# A helical minibinder for an LVIVD repeat-containing protein

The starting design is an 84-residue helical minibinder. It lies against an LVIVD repeat-containing protein from Flavobacteriaceae, shown here as what may be a single domain.

Target sequence: MKKIKLLFFSLTLVGTLSLQSCFYNYYDDDDVPSQPHYSQYQAVIMSRAQLESSIKMTAPKNMIKAGKIYVKDTYIFITDENKGFHIYDNSNPNAPQLTGFLEVPGATDMAIKNNTIYINQAVDLVAVSINNSQVTVHKRIKNTFPQKISPDGWVHYAGENEIIVDWKS

Starting design: MSKVEKLLEKLKKAVELYENNKINNEELMKLVEEIMEEADEILDENGDGFDFDDDDDDFDDDDDDVAVILAALTFLLRRIFYKQ

In silico complex, binder last:
């Protein structure tokens, strides 16, 4: 059963990669021109300690940069890119209620399995749960993901204590 | 490093190479396929039955490894392939 689900996802993904092969030929191997050592964007950096203590629930906030939407049971999560997730109670679909904001600096994506929410917090994979408007971090796997690259392709090479959580213009 | 940690490091490195234009789509596909085969091996080792009926409320390493691999794979692949 696990193998079948994994193979099914793999098969779908291979099809997607094949489509993207046609577009890759437009990039050439030297896409990055000589640049004057700066990006049009500025990295927002947290220390390891700041990152690991940054996840919390807050009162509702204004949306800044909407991203992907996730639905689980009666809840809706709307990504606010690199900030966290807006939470709606949709138990009455005629009147969804904005109930709070899950702050996760550097997050852009989530996956929900059972009652556990997996999130890409900057370079880390975190597993959290929410109960009574309180978030609990159950697991953190450090340095699972590459540092964020700037929107204009600039790579900031930083040590373990300098974690890019956003890029601002 | 655990087997899961080694697998995740391979996946991270593949994404880094791709985003820095060090490998093309075909090379990325080969690395992803290798990573998926290794993930299947981890799942088979954990699924050889020593924890079949884990109703236990606290020890679920097998499920934890599966969920971790699938989540990381999903996030990294969405990071490089999905703009839809």
């Amino acid at each position: 059963m696990k193998k079948i689900k994994l193979l099914f996802f793999s098969l779908t993904l291979v099809g997607t990669l094949s489509l993207q092969s046609c577009f890759y030929n437009y990039y050439d191997d030297d896409d990055v021109p000589s640049q004057p050592h700066y990006s049009q964007y500025q990295a927002v950096i947290m220390s390891r300690a700041q990152l690991e203590s940054s996840i919390k629930m807050t009162a509702p906030k204004n949306m800044i940069k909407a991203g992907k939407i996730y639905v689980k049971d009666t809840y809706i999560f709307i990504t606010d890119e690199n900030k966290g997730f807006h939470i709606y109670d949709n138990s009455n679909p005629n009147a969804p209620q904005l109930t709070g904001f899950l702050e996760v600096p550097g997050a852009t994506d989530m996956a929900i399995k059972n009652n556990t929410i997996y999130i890409n917090q900057a370079v880390d994979l975190v597993a959290v749960s929410i109960n009574n408007s309180q978030v609990t971090v159950h697991k953190r796997i450090k340095n699972t993901f590459p540092q964020k690259i700037s929107p204009d392709g600039w790579v900031h090479y930083a040590g373990e204590n300098e974690i890019i959580v956003d890029w601002k213009s | 490093m655990s087997k899961v940690e080694k697998l995740l490091e391979k996946l991270k490195k593949a994404v880094e190479l791709y985003e820095n234009n060090k490998i093309n789509n075909e090379e990325l596909m080969k690395l992803v396929e290798e990573i998926m085969e290794e993930a299947d091996e981890i799942l088979d080792e954990n699924g050889d039955g020593f924890d079949f009926d884990d109703d236990d409320d606290d020890f679920d390493d097998d499920d934890d490894d599966v969920a971790v691999i699938l989540a990381a794979l999903t996030f990294l692949l969405r990071r490089i392939f999905y703009k839809q």

Binder helix 3 crosses the target's strands, with its Phe75 among target residues including Ala111, Tyr118, Leu125 and Phe145. Binder helix 1 runs beside the target loop from Asn143 to Ile149. All structures and changes in binding described here are predicted, not measured.

Each variant is built from and compared with the reference, the best design so far. Mutated positions always belong to the binder.

## Helix 3 and the target's strands

The first variant has valine in place of Asp64, arginine in place of Val68 and tyrosine in place of Ile80. Predicted affinity decreases sharply, and no reliable pose emerges. Asp64 forms a salt bridge with target Lys139, which valine cannot do, while Val68 rests on target Leu125 and Ile141, an awkward setting for a charge. Ile80 has no steady contact.

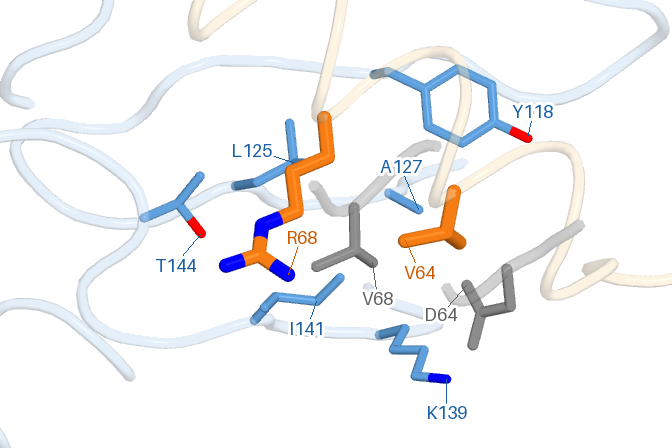
Arg68 and Val64 near target Leu125, Lys139 and Ile141, with old side chains gray, new ones orange and the target blue. Here and below, any dashes link polar atoms that lie close in one sampled model; only those that persist from model to model count as bonds in the text.

Glycine in place of Asp44, lysine in place of Phe75 and isoleucine in place of Phe81 are expected to reduce affinity greatly, leaving the pose uncertain. Asp44 and Phe81 contribute little contact, so the likeliest cause is a charged lysine in the largely nonpolar site of Phe75.

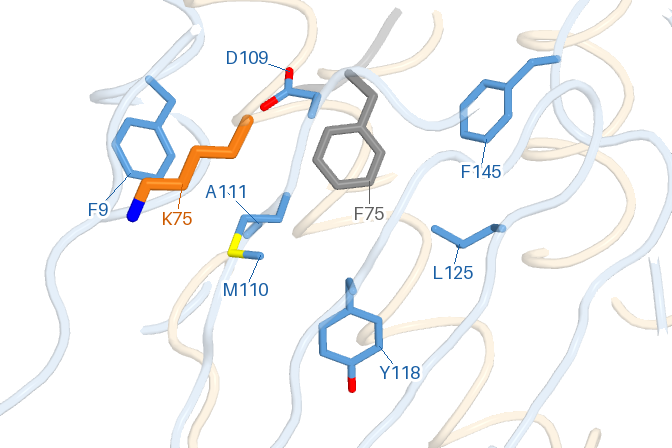
Lysine in place of Phe75, overlaid on the earlier pose with target Ala111, Tyr118, Leu125 and Phe145.

With glutamine in place of Val15, alanine in place of Met29 and histidine in place of Arg78, the modelled interface deteriorates severely and the binder's placement is doubtful. Val15 touches target Pro146, and Met29 has no regular partner. Histidine, shorter and mostly neutral, is probably a poor substitute in Arg78's salt bridge to target Asp109.

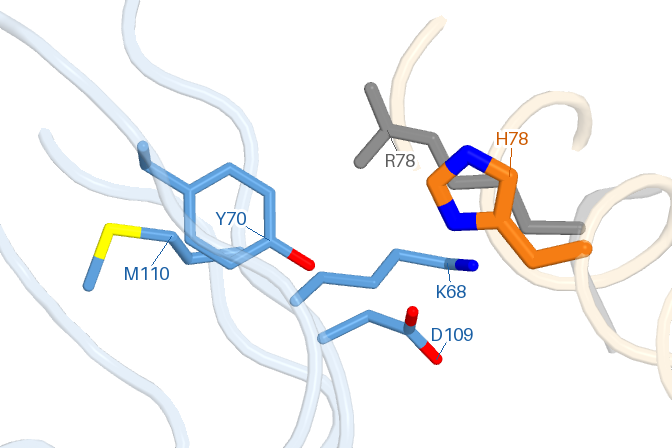
Histidine in place of Arg78, with target Lys68, Tyr70, Asp109 and Met110.

Tyrosine in place of Ala71, together with phenylalanine in place of Arg78, brings a large decrease in predicted affinity and no dependable pose. Ala71 sits against target Tyr118, where a ring may not fit, and phenylalanine cannot pair with the charge of target Asp109.

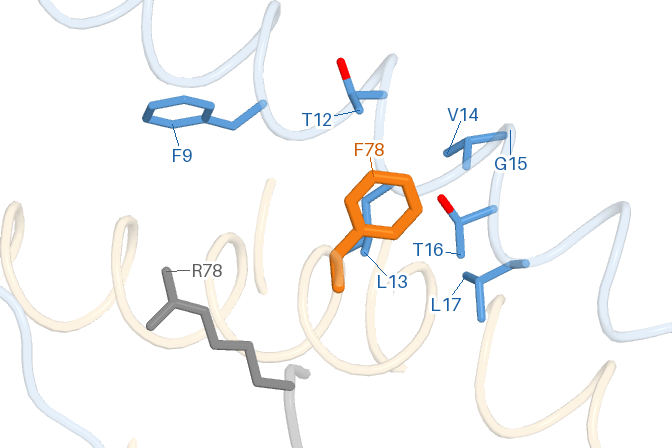
Phenylalanine in place of Arg78, overlaid on the earlier pose near target Phe9, Leu13 and Thr16.

## The target loop around Pro146

Next come leucine in place of Val15 and lysine in place of Arg79. Predicted affinity decreases steeply, with the pose unresolved. Both original residues lean on target Pro146, and Arg79 also hydrogen-bonds to the target backbone at Pro146 and Gln147. Lysine keeps the charge but lacks the broad guanidinium group that can bridge neighbouring carbonyls.

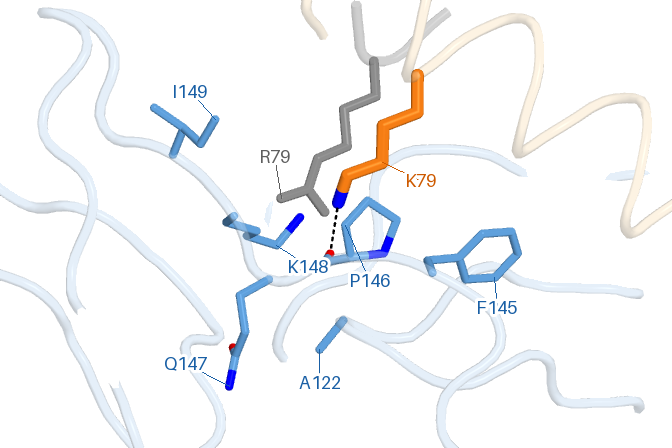
Lysine in place of Arg79, beside target Phe145, Pro146 and Gln147.

Lysine in place of Arg79, now paired with tyrosine in place of Glu19, is again expected to reduce affinity greatly and gives no trustworthy pose. Glu19 lies against target Ile149. The shared lysine suggests that charge alone is insufficient at position 79, although neither variant isolates it.

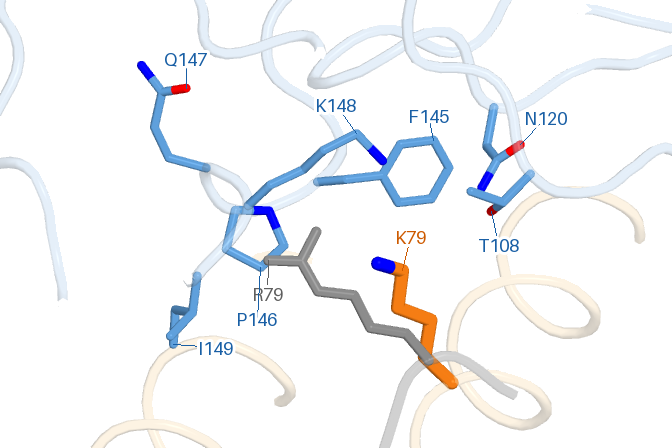
Lysine in place of Arg79, with target Asn120, Pro146, Gln147 and Ile149.

## Where the strands meet the loop

The modelled interface deteriorates badly with lysine in place of Leu8 and asparagine in place of Phe75, and the pose is uncertain. Leu8 has no steady target contact here, though a charge could disturb the binder's own packing. Asparagine is probably too small and polar to replace the ring.

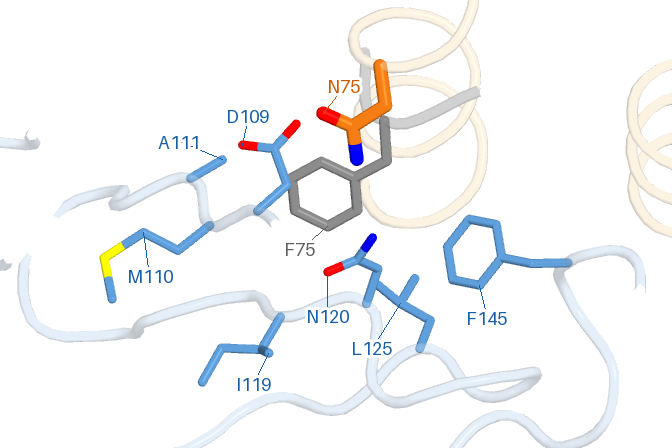
Asparagine in place of Phe75, overlaid on the earlier pose with target Met110, Leu125 and Phe145.

Another variant carries lysine in place of Glu16, proline in place of Asp44 and phenylalanine in place of Leu76. Predicted affinity decreases. Phe76 keeps leucine's contact with target Phe145 and adds Thr144, while position 44 still has no partner. However, the binder shifts, and its Lys12, Val15 and new Lys16 all lose their packing on target Pro146. Lys12 also leaves target Phe145. The gain on helix 3 apparently cannot offset the loosening of helix 1.

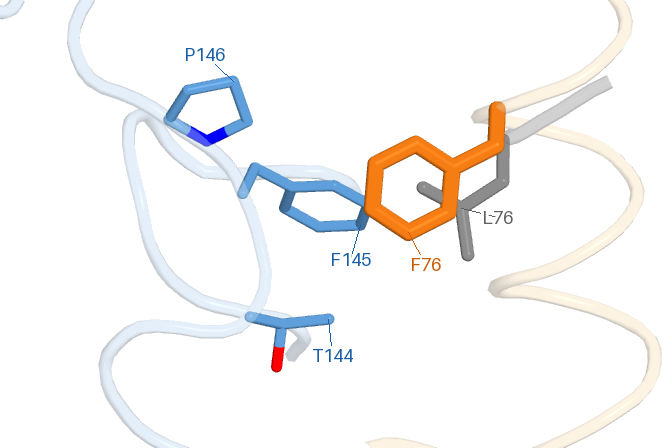
Phenylalanine in place of Leu76 beside target Thr144, Phe145 and Pro146, with the old binder overlaid on the new pose.

Combining isoleucine in place of Val68, leucine in place of Phe75 and glutamate in place of Arg78 is expected to reduce affinity sharply, and no convincing pose is found. Isoleucine is a mild change beside target Leu125 and Ile141. Leucine, however, offers less surface than the ring, and glutamate would face the like charge of target Asp109.

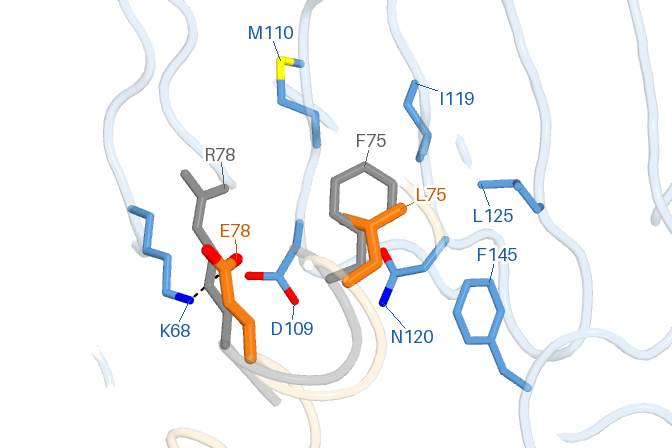
Leu75 and Glu78, with target Lys68, Asp109, Leu125 and Phe145.

With glutamine in place of Arg79 and leucine in place of Phe81, predicted affinity decreases greatly and the pose remains unsettled. Phe81 only grazes target Thr16, so suspicion falls on position 79. Glutamine can donate hydrogen bonds but lacks arginine's reach and charge.

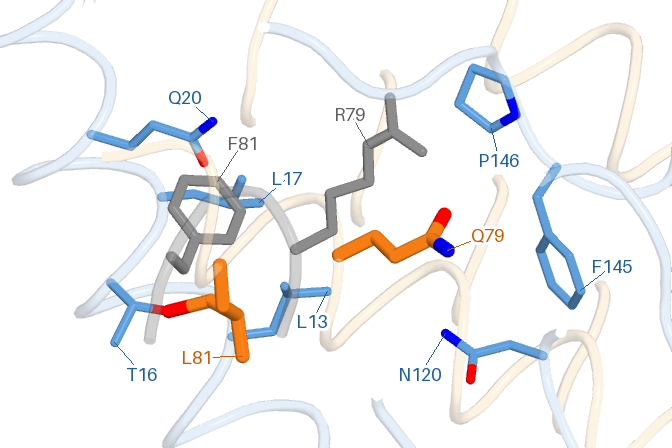
Leu81 and Gln79, with target Thr16, Gln20, Phe145 and Pro146.

## Packing along helix 3

Serine in place of Asp56 and isoleucine in place of Val68 increase predicted affinity, and this variant becomes the reference. The pose shifts, and Ile68 keeps valine's contacts with target Leu125 and Ile141 while also reaching Lys139. One extra carbon may fill this patch better. Loop position 56 has no steady contact before or after, but its contribution cannot be separated.

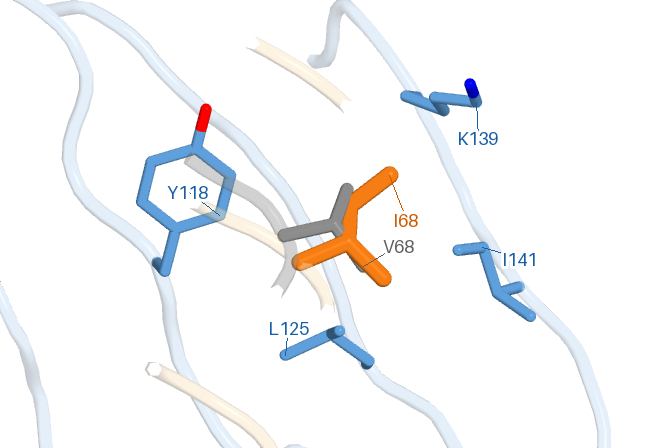
Isoleucine in place of Val68, with target Tyr118, Leu125, Lys139 and Ile141.

Serine in place of Asp40, tyrosine in place of Phe75 and proline in place of Phe81 make the modelled interface deteriorate severely, with no reliable pose. In this reference Asp40 touches target Ile4, and Phe81 has no steady partner. Tyrosine's hydroxyl may not fit the enclosed site, and proline may disrupt the end of helix 3.

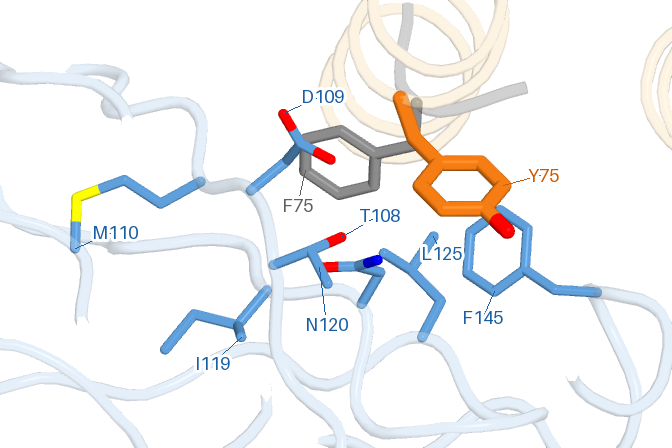
Tyrosine in place of Phe75, among target Asp109, Met110, Asn120 and Phe145.

Predicted affinity decreases greatly with valine in place of Ile69, tryptophan in place of Leu76 and leucine in place of Tyr82. Trp76 retains target Phe145, adds Pro146 and hydrogen-bonds to the backbone of Thr144, and the shifted pose brings other new contacts. Yet binder Lys12 loses its packing on those same loop residues. Position 82 also leaves target Lys68, and position 69 loses a faint contact with target Ile4. As with phenylalanine, a ring at 76 may displace helix 1.

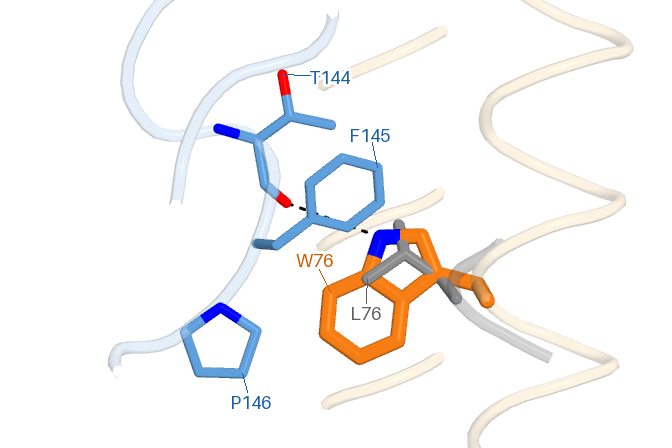
Tryptophan in place of Leu76, against target Thr144, Phe145 and Pro146.

## The flanking helices and the edges of the site

The following variant has serine in place of Val15, phenylalanine in place of Leu28 and leucine in place of Phe59. The modelled interface improves, making this the new reference. The contacts do not explain why. Ser15 only brushes target Pro146, where valine packed, positions 28 and 59 have no steady target contact before or after, and binder Arg78 loses some packing on target Asp109 as the pose shifts.

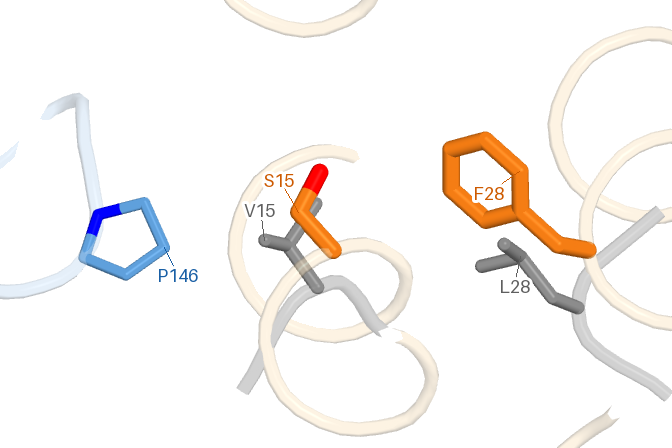
Serine in place of Val15 and phenylalanine in place of Leu28, shown with target Pro146.

Phenylalanine in place of Asp64, methionine in place of Ala67 and leucine in place of Phe75 are expected to reduce affinity greatly. Asp64, by now only brushing target Tyr118, gives way to a ring touching Ala127, His138 and Lys139, and Met67 adds target Lys113 to its contact with Tyr118. But Leu75 no longer reaches target Ala111, Tyr118 or Leu125, and binder Leu8 leaves target Ile141 in the shifted pose. Added bulk at the edge seems not to compensate for an underfilled centre.

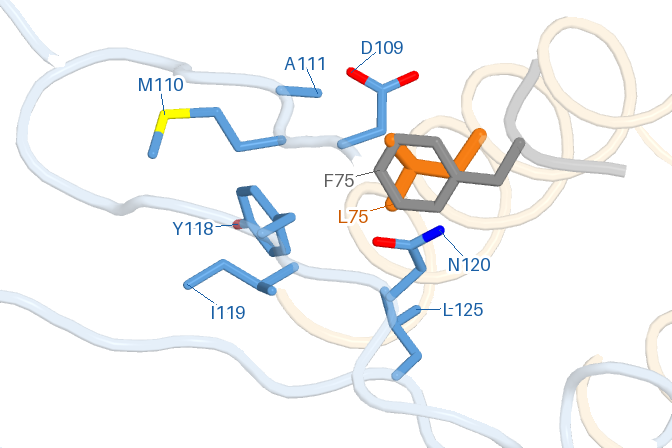
Leucine in place of Phe75, with target Met110, Ala111, Tyr118 and Leu125.

With lysine in place of Asp51, alanine in place of Asp57 and tyrosine in place of Ile80, predicted affinity is essentially unchanged, so the reference stands. The two loop positions stay clear of the target, and Tyr80 just grazes target Pro146. Helix 1 trades contacts, as its Ser15 and Glu19 settle on Pro146 while Lys12 and Glu16 leave it.

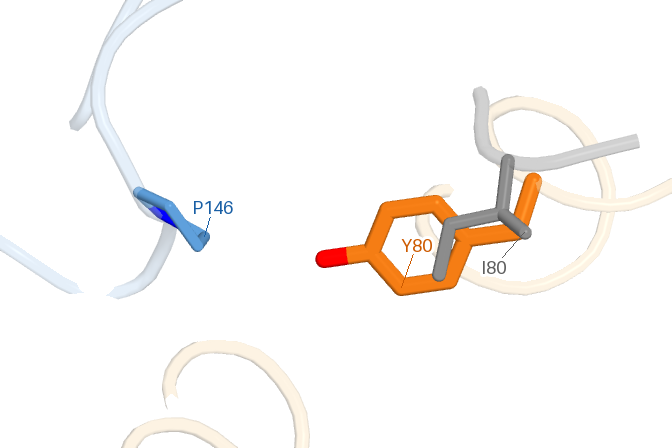
Tyrosine in place of Ile80, near target Pro146.

Glutamate in place of Asp40, with isoleucine in place of Ala72, decreases predicted affinity sharply and leaves the pose in doubt. Asp40 touches target Lys3 and hydrogen-bonds to the backbone of Ile4, a geometry that a longer side chain may miss. Ala72 lies just short of target Leu125, Thr144 and Phe145, where isoleucine may be too bulky.

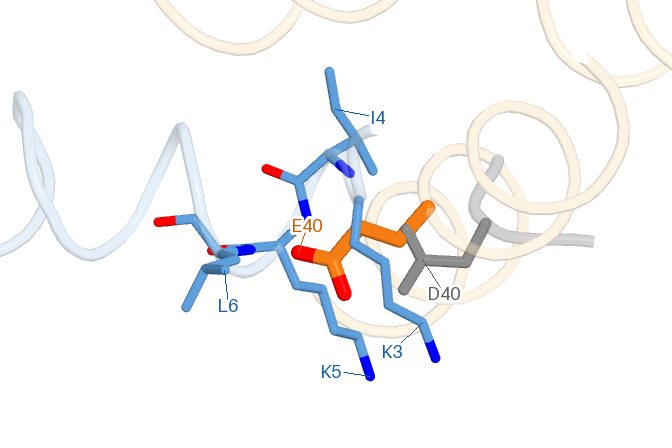
Glutamate in place of Asp40, overlaid on the earlier pose with target Lys3, Ile4 and Lys5.

## The resulting complex

The best design carries forward Ser15, Phe28, Ser56, Leu59 and Ile68. Its predicted affinity is much higher than that of the starting design, and its interface is modelled with confidence.

Best design: MSKVEKLLEKLKKASELYENNKINNEEFMKLVEEIMEEADEILDENGDGFDFDDDSDDLDDDDDDVAIILAALTFLLRRIFYKQ

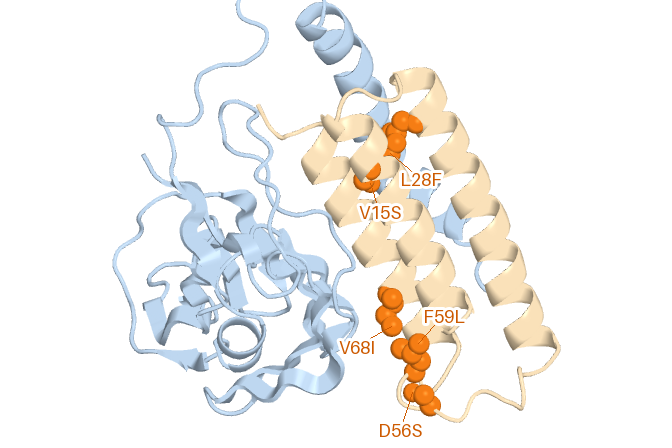
The whole complex, with the target pale blue, the binder pale orange and side chains that differ from the start as orange spheres.

## What the target asks of a binder

The predictions favor phenylalanine at binder position 75, filling the site between the target's strands and Phe145. Beside it they favor arginine at 78 for target Asp109, and arginine at 79 for the backbone of Pro146 and Gln147. Every variant that replaces one of these fares much worse, although always with other mutations present.

Around this centre, the models favor isoleucine at binder position 68 against target Ile141, small alanines at 67, 71 and 72, and leucine at 76. Binder Lys12, Glu16 and Glu19 hold the target loop. Binder Asp40, Ile69, Leu70 and Leu77 meet the target's N-terminal segment around Ile4 and Phe8, though this contact is less thoroughly explored.

The predictions argue against charge in the nonpolar patches, an acid facing target Asp109, and bulky side chains that gain local contacts while helix 1 loses its hold on the loop.